An arginine on one of the target's helices offers a binder two kinds of chemistry: a positively charged tip and a long, greasy stem. The target is a bacterial GNAT family acetyltransferase, and the binder is a nanobody.

Target sequence: MYRADGDTSTVLGAFDAERLVGTVMVGHDGHRGWVYYLAVDDRMRGTGLGQRMMAAAEDWLRANGVVKVQLMVRSGNDLVLGFYEHLGYEDANVQVRSKWLIQPTN

Starting nanobody: QVQLQESGGGLVQAGGSLRLSCAASGNISSIEMTGWYRQAPGKEREFVASILWDGRTYYADSVKGRFTISRDNAKNTVYLQMNSLKPEDTAVYYCAVLLPDSSNPFVLRLYWGQGTQVTVSS

Predicted complex (target, then binder):
């Protein structure tokens, strides 16, 4: 699913006919850009599609006046870190801290 | 409207070479990504090689070192040089391009050519 630009976030999609093969969720908070999610169909992994989706997200951020983009990767996921390092993303040398404002129910 | 014209397929003996071409025409602004895929009888279509707008290339493990993808931007044409061909490379080879949707800039679409047959005899 996608929605019109003009907000602080958007979803970009890549399709083969009616089948979704790539998606990236990207946004900004008035200061920094963020890539929230990138997913590529297994049959399209290793083809460059992920790189192209990231380029589209970065273009959208530039068009919205954003000069720096950030993202988070789960600890120990060296393969995904390698992908982003290949695209020029560097270690920001920070740790992420989180707090539930409403506790999840079991 | 995008039109893809593949050429260069044919019959070749093992160890030989072929060069495939994919020429793009029609209402296109720029090609973001061009790829080659292949499908052998009774098998699923599989990725072979791609080249992105910035010149980066990707290859399936089965073809690395033997196949080379390249681009001529002046002609909107992408080439696949196939060397050291093996009977296992026998397939219909399809060109695909990734372009922005004409009516929705947040959507990218893959467009496929008709395919060209490559047959490698032993």
């Amino acid at each position: 699913m996608y929605r019109a630009d003009g907000d602080t976030s958007t979803v970009l999609g890549a399709f083969d006919a009616e089948r979704l093969v790539g998606t990236v969720m990207v946004g900004h908070d008035g200061h920094r850009g963020w890539v929230y999610y990138l997913a590529v169909d297994d049959r399209m992994r290793g083809t460059g599609l992920g790189q192209r989706m990231m380029a589209a997200a970065e273009d959208w951020l530039r068009a919205n006046g954003v000069v720096k983009v950030q993202l988070m990767v789960r600890s120990g996921n060296d393969l995904v870190l390698g992908f982003y390092e290949h695209l020029g993303y560097e270690d920001a040398n920070v740790q992420v801290r989180s707090k539930w404002l409403i506790q999840p129910t079991n | 409207q995008v039109q893809l014209q593949e050429s260069g397929g044919g019959l070749v003996q093992a160890g030989g070479s072929l060069r495939l071409s994919c020429a793009a025409s029609g209402n296109i602004s720029s090609i973001e990504m061009t790829g080659w895929y292949r499908q052998a009888p009774g098998k699923e279509r599989e990725f072979v090689a791609s080249i992105l707008w910035d010149g980066r290339t990707y290859y399936a493990d089965s073809v690395k070192g033997r196949f080379t993808i390249s681009r001529d931007n002046a002609k909107n044409t992408v080439y696949l040089q196939m060397n050291s061909l093996k009977p296992e490379d026998t397939a219909v080879y399809y060109c695909a391009v990734l372009l922005p949707d004409s009516s929705n800039p947040f959507v990218l679409r893959l467009y496929w050519g008709q395919g060209t047959q490559v047959t490698v005899s032993s």

All structures, and all gains, losses and ties in binding, are computed rather than measured. Numbering runs sequentially along each chain, not by an antibody scheme.

That arginine is the target's Arg52. The nanobody's CDR1 and CDR2 loops meet it and the neighboring Gly46–Gly48 loop, while CDR3 pairs with a target strand at Gly13 and Phe15. Mutations are always in the binder. Each variant is compared with the best design so far, and its mutations are kept only if it does better.

## Variant 1

Do methionine 33 to valine and serine 50 to glutamate strengthen the binder's hold?

Prediction: No, binding gets much weaker.

Originally, CDR1's Met33 touches target Leu49, and CDR2's Ser50 hydrogen-bonds to the backbone of target Thr47. The variant has no reliable pose. A larger, charged side chain may fit poorly against that backbone, but either mutation could be responsible.

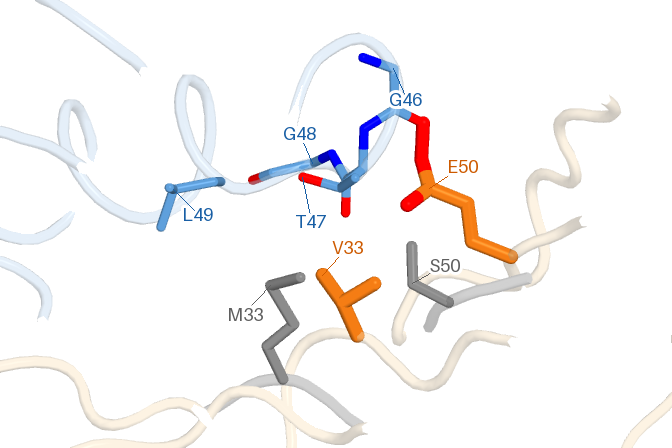
Methionine 33 to valine and serine 50 to glutamate, with old side chains gray, new ones orange, and target Gly46 to Leu49 blue. Only one of the repeated predictions is pictured each time, with dashes for its possible hydrogen bonds; some don't hold up in repeat predictions, and the text doesn't count them.

## Variant 2

Where do asparagine 104 to threonine and valine 107 to threonine belong: stronger binder, weaker binder or no change?

Prediction: No change.

In CDR3, position 104 makes no lasting target contact either way. Thr107, shaped much like valine, still rests against target Phe15.

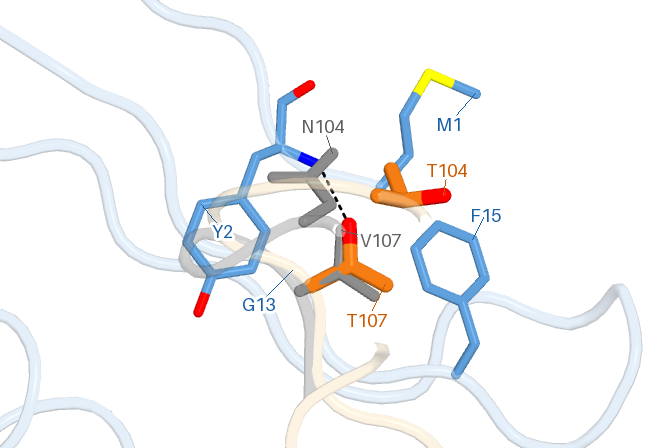
Asparagine 104 to threonine and valine 107 to threonine, with target Met1, Tyr2, Gly13 and Phe15.

## Variant 3

Suppose glutamate 32 to leucine and tyrosine 58 to phenylalanine are introduced. What happens to binding?

Prediction: It probably weakens sharply.

The pair removes CDR1's salt bridge to target Arg52 and CDR2's hydrogen bond to target Gln51. Losing both polar links may be too much, though without a dependable pose this is only an inference.

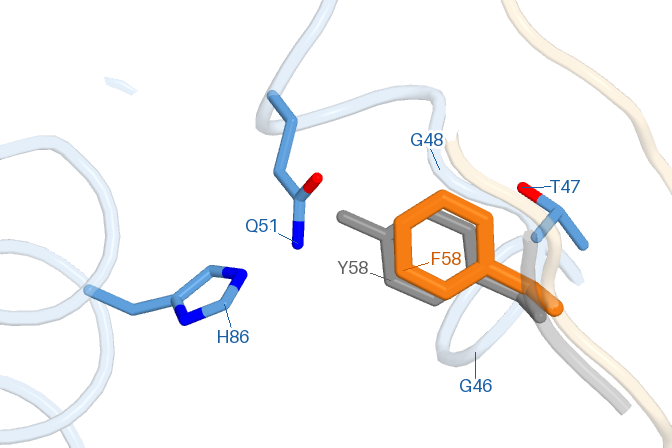
Tyrosine 58 to phenylalanine, with target Gly46 to Gly48, Gln51 and His86.

## Variant 4

Do glutamate 32 to leucine and leucine 108 to phenylalanine disrupt association?

Prediction: No, association is promoted.

Leu32 gives up the salt bridge but still lies against target Arg52. In CDR3, Phe108 keeps the backbone hydrogen bonds to target Gly13 and Phe15 and the contact with Ala14, while trading Arg52 for Met53 and Ala56. Either nonpolar fit might help, and both mutations are carried forward.

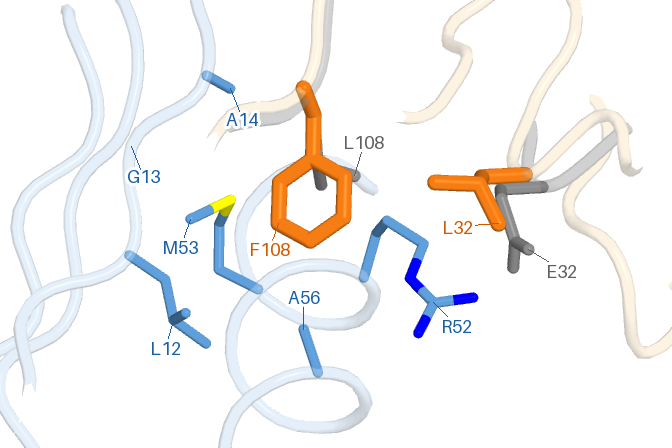
Leucine 108 to phenylalanine and glutamate 32 to leucine, with target Leu12 to Ala14, Arg52, Met53 and Ala56.

## Variant 5

Does phenylalanine 106 to lysine tighten the binder's grip?

Prediction: Yes, it strengthens binding.

In CDR3, Phe106 leans on target Thr10 and Leu12. Lys106 retains the Leu12 contact and the backbone bond to Gly13, and now hydrogen-bonds to Thr10. A greasy stem with a polar tip seems to suit this mixed surface. Lys106 is kept.

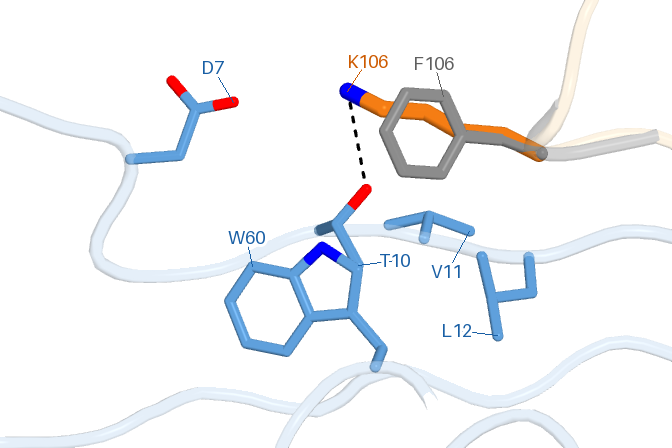
Phenylalanine 106 to lysine, with target Asp7, Thr10 to Leu12 and Trp60.

## Variant 6

Which bin fits tryptophan 53 to aspartate with tyrosine 58 to phenylalanine: stronger, weaker or unchanged?

Prediction: Stronger binder.

In CDR2, Trp53 covers target Arg52 and Ala55, whereas Asp53 forms a salt bridge with Arg52, plausibly replacing the one Glu32 made. Phe58 loses its hydrogen bond to target Gln51 but stays against Thr47, Gly48 and Gln51. Both mutations join the best design so far.

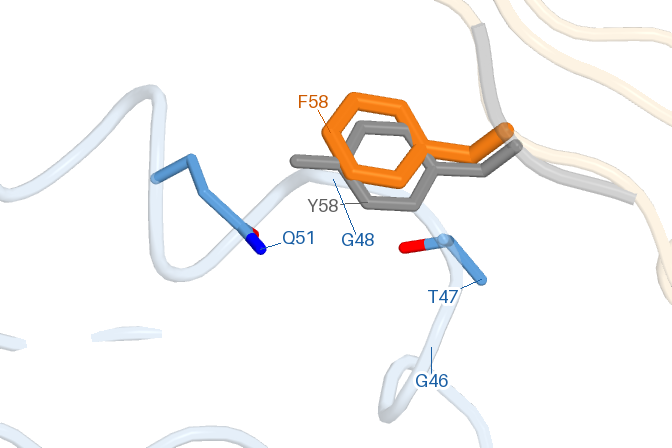
Tyrosine 58 to phenylalanine, with target Gly46 to Gly48 and Gln51.

## Variant 7

What would phenylalanine 58 to histidine and leucine 98 to aspartate do to binding?

Prediction: It would probably weaken greatly.

His58 adds a hydrogen bond to target Gln51, and CDR3's Asp98 a salt bridge to Arg52, while binder Asp53 loses some contact with that arginine. Leu98 only grazes target Ala14, Leu49 and Arg52, but a charge in that partly nonpolar spot may cost more than the new bonds repay.

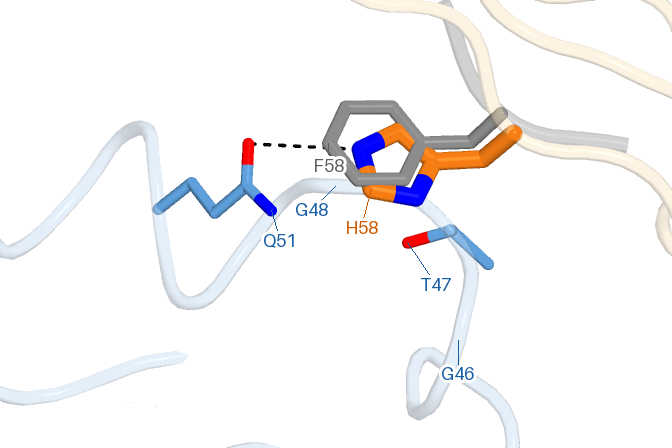
Phenylalanine 58 to histidine, with target Gly46 to Gly48 and Gln51.

## Variant 8

Does phenylalanine 58 to leucine disrupt association?

Prediction: No, association is essentially unaffected.

Leu58 keeps target Gly48 but lets go of Thr47 and Gln51. Binder Arg56 gains a hydrogen bond to Gln51, and Lys106 a salt bridge to target Asp5, which may compensate.

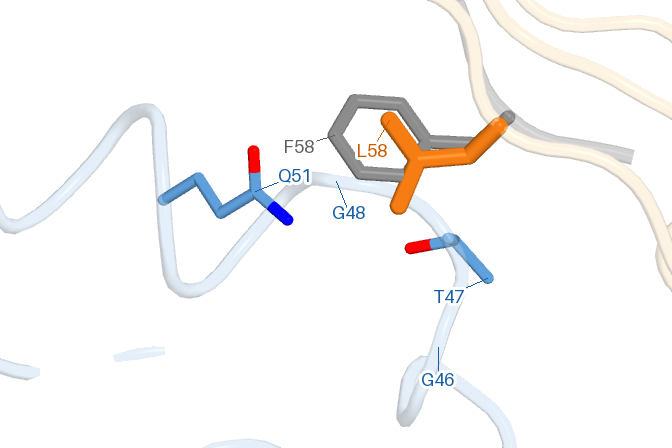
Phenylalanine 58 to leucine, with target Gly46 to Gly48 and Gln51.

## Variant 9

Do serine 50 to arginine and leucine 110 to methionine strengthen binding?

Prediction: No, binding gets weaker.

Arg50 hydrogen-bonds to the backbone of target Arg45 instead of Thr47, and binder Met33 and Phe47 lose contacts nearby. CDR3's Met110 preserves leucine's contacts and adds target Met44. Crowding at position 50 would fit variant 1 too, although neither variant isolates it.

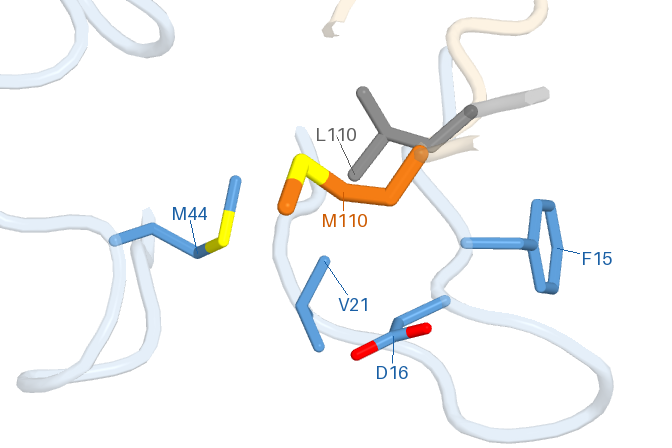
Leucine 110 to methionine, with target Phe15, Asp16, Val21 and Met44.

## Variant 10

Do phenylalanine 58 to tyrosine and phenylalanine 108 to valine make a stronger binder, a weaker one or neither?

Prediction: No change.

Tyr58 stays on target Thr47 and Gly48. Val108 no longer reaches target Leu12 or Ala56, but keeps Ala14 and the backbone pairing, which may be what matters here.

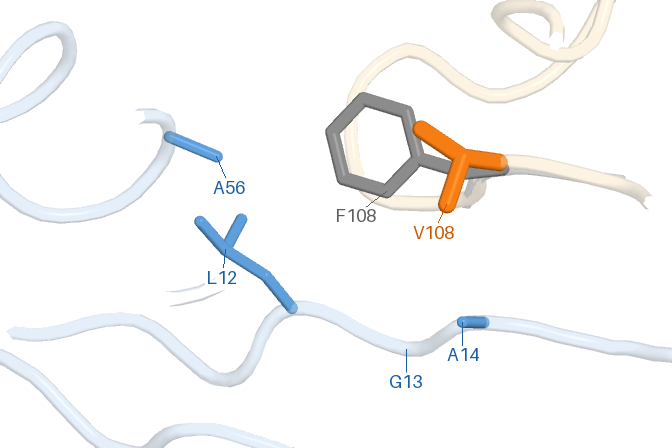
Phenylalanine 108 to valine, with target Leu12 to Ala14 and Ala56.

## Variant 11

Suppose the only mutation is phenylalanine 108 to leucine. How does binding respond?

Prediction: Probably little change at all.

Like valine, Leu108 retains target Ala14 and the strand pairing while losing Leu12 and Ala56. The ring looks dispensable at this stage, hinting that Leu32 contributed to variant 4's gain.

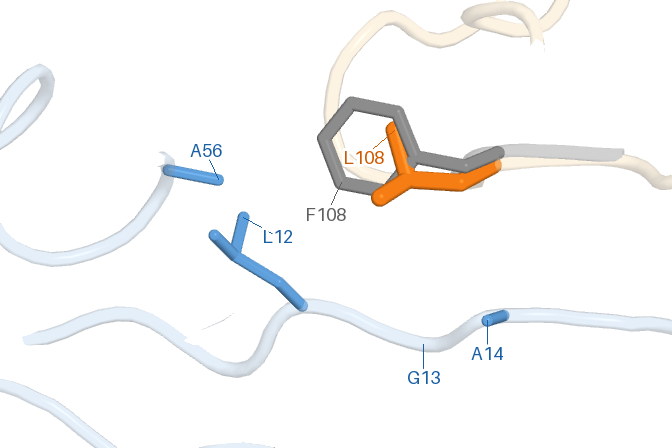
Phenylalanine 108 to leucine, with target Leu12 to Ala14 and Ala56.

## Variant 12

Does leucine 32 to tyrosine disturb association?

Prediction: No, association is about the same.

Tyr32 lies against target Arg52 as leucine does, so a ring seems to serve equally well. Neighboring binder Met33 slips off target Thr47 and Gly48 without evident cost.

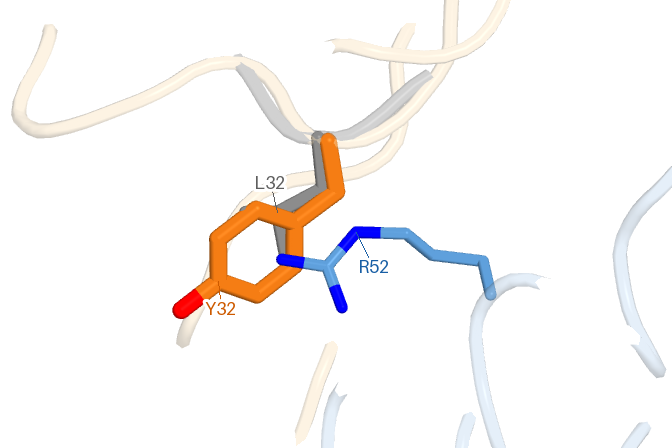
Leucine 32 to tyrosine, with target Arg52.

## Variant 13

Does phenylalanine 58 to tyrosine, by itself, strengthen the hold?

Prediction: No, binding stays roughly where it is.

Tyr58 touches target Thr47 and Gly48 without regaining its bond to Gln51. This neutral reversal points to Asp53 as the source of variant 6's gain.

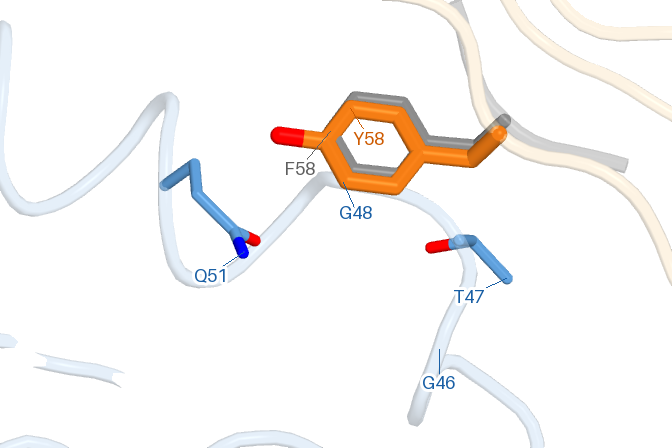
Phenylalanine 58 to tyrosine, with target Gly46 to Gly48 and Gln51.

## Variant 14

How would you sort phenylalanine 58 to asparagine with valine 107 to tyrosine: stronger, weaker or unchanged?

Prediction: Unchanged.

Asn58 loses target Gly48 but keeps Thr47 and hydrogen-bonds to Gln51. Tyr107 rests on target Phe15 as valine does. Tolerance of a polar residue at 58 casts further suspicion on Asp98 in variant 7.

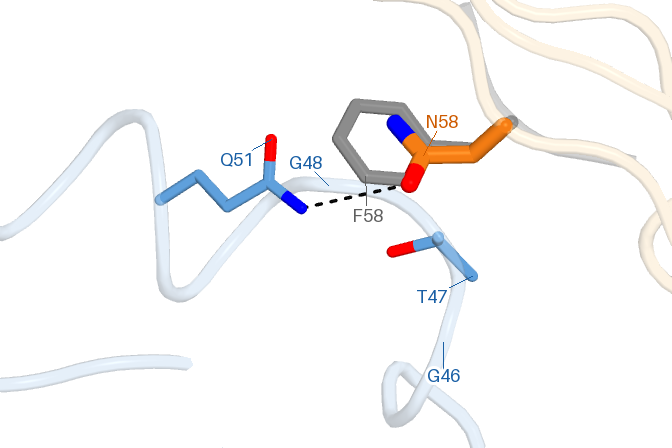
Phenylalanine 58 to asparagine, with target Gly46 to Gly48 and Gln51.

## Variant 15

What happens to binding with methionine 33 to leucine and arginine 56 to asparagine?

Prediction: Probably very little.

Both new side chains are shorter. Leu33 only brushes target Thr47 to Leu49, and CDR2's Asn56 scarcely reaches Gln51. Binder Leu52 picks up Gln51, perhaps offsetting the losses.

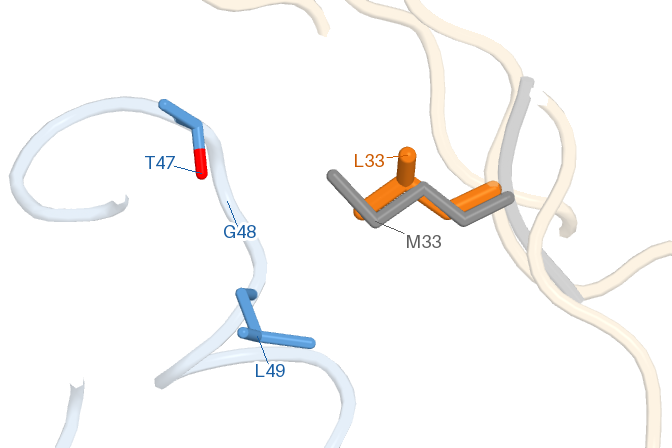
Methionine 33 to leucine, with target Thr47 to Leu49.

## Variant 16

Does leucine 32 to valine disrupt association?

Prediction: No, association is largely unaffected.

The smaller Val32 still meets target Arg52, while binder Met33 again leaves target Thr47 and Gly48. Size appears to matter little at position 32.

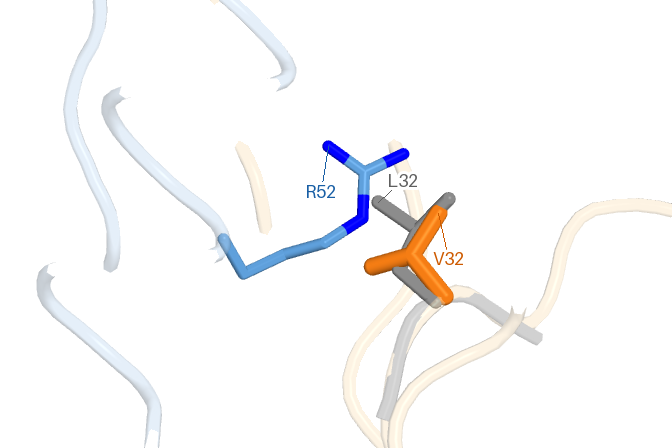
Leucine 32 to valine, with target Arg52.

## Variant 17

Do phenylalanine 108 to asparagine and arginine 109 to asparagine strengthen binding?

Prediction: No, binding gets far weaker.

No trustworthy pose emerges. Phe108 sits among target Leu12, Ala14 and Ala56, whereas Arg109 only skims Phe15 and Ala17. A polar amide in that nonpolar patch is the likelier problem, though the two mutations are not separated.

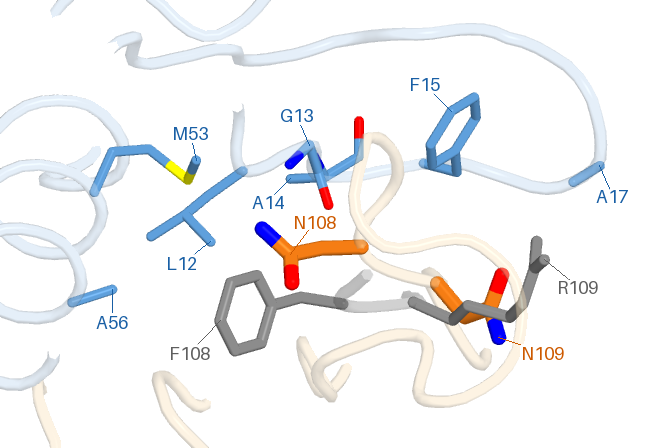
Phenylalanine 108 to asparagine and arginine 109 to asparagine, laid onto the earlier design's pose, with target Leu12 to Phe15, Ala17, Met53 and Ala56.

## What the target favors

The best design overall is variant 6, carrying Leu32, Asp53, Phe58, Lys106 and Phe108. It is predicted to bind far better than the start, with a confidently modelled interface. It includes both mutations from variant 3, so their effect seems to depend on the surrounding residues.

Final nanobody: QVQLQESGGGLVQAGGSLRLSCAASGNISSILMTGWYRQAPGKEREFVASILDDGRTFYADSVKGRFTISRDNAKNTVYLQMNSLKPEDTAVYYCAVLLPDSSNPKVFRLYWGQGTQVTVSS

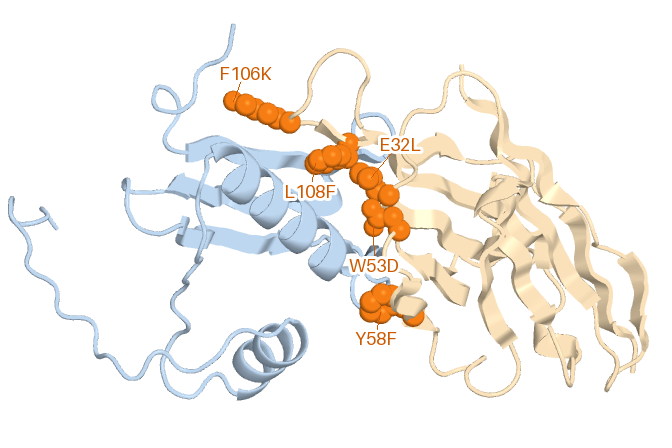
The whole final complex, with the target pale blue, the binder pale orange and side chains that differ from the start as orange spheres.

Along the target strand, the predictions favor backbone pairing from binder positions 106, 108 and 110 to Gly13 and Phe15, with framework Trp112 hydrogen-bonding to Asp16. Lysine suits 106, beside target Thr10 and Leu12. Position 108 appears to need a nonpolar side chain over target Ala14, and valine, leucine or phenylalanine will do.

At target Arg52, the predictions favor aspartate at binder position 53 for the charge, and leucine, valine or tyrosine alongside at 32. Against target Thr47, they favor keeping the small, hydrogen-bonding Ser50. Positions 58 and 107 accept varied side chains.

The mutations to avoid, each seen only in a pair, are large charged residues at 50, aspartate at 98 and asparagine at 108. Extra polar bonds alone do not guarantee stronger predicted binding.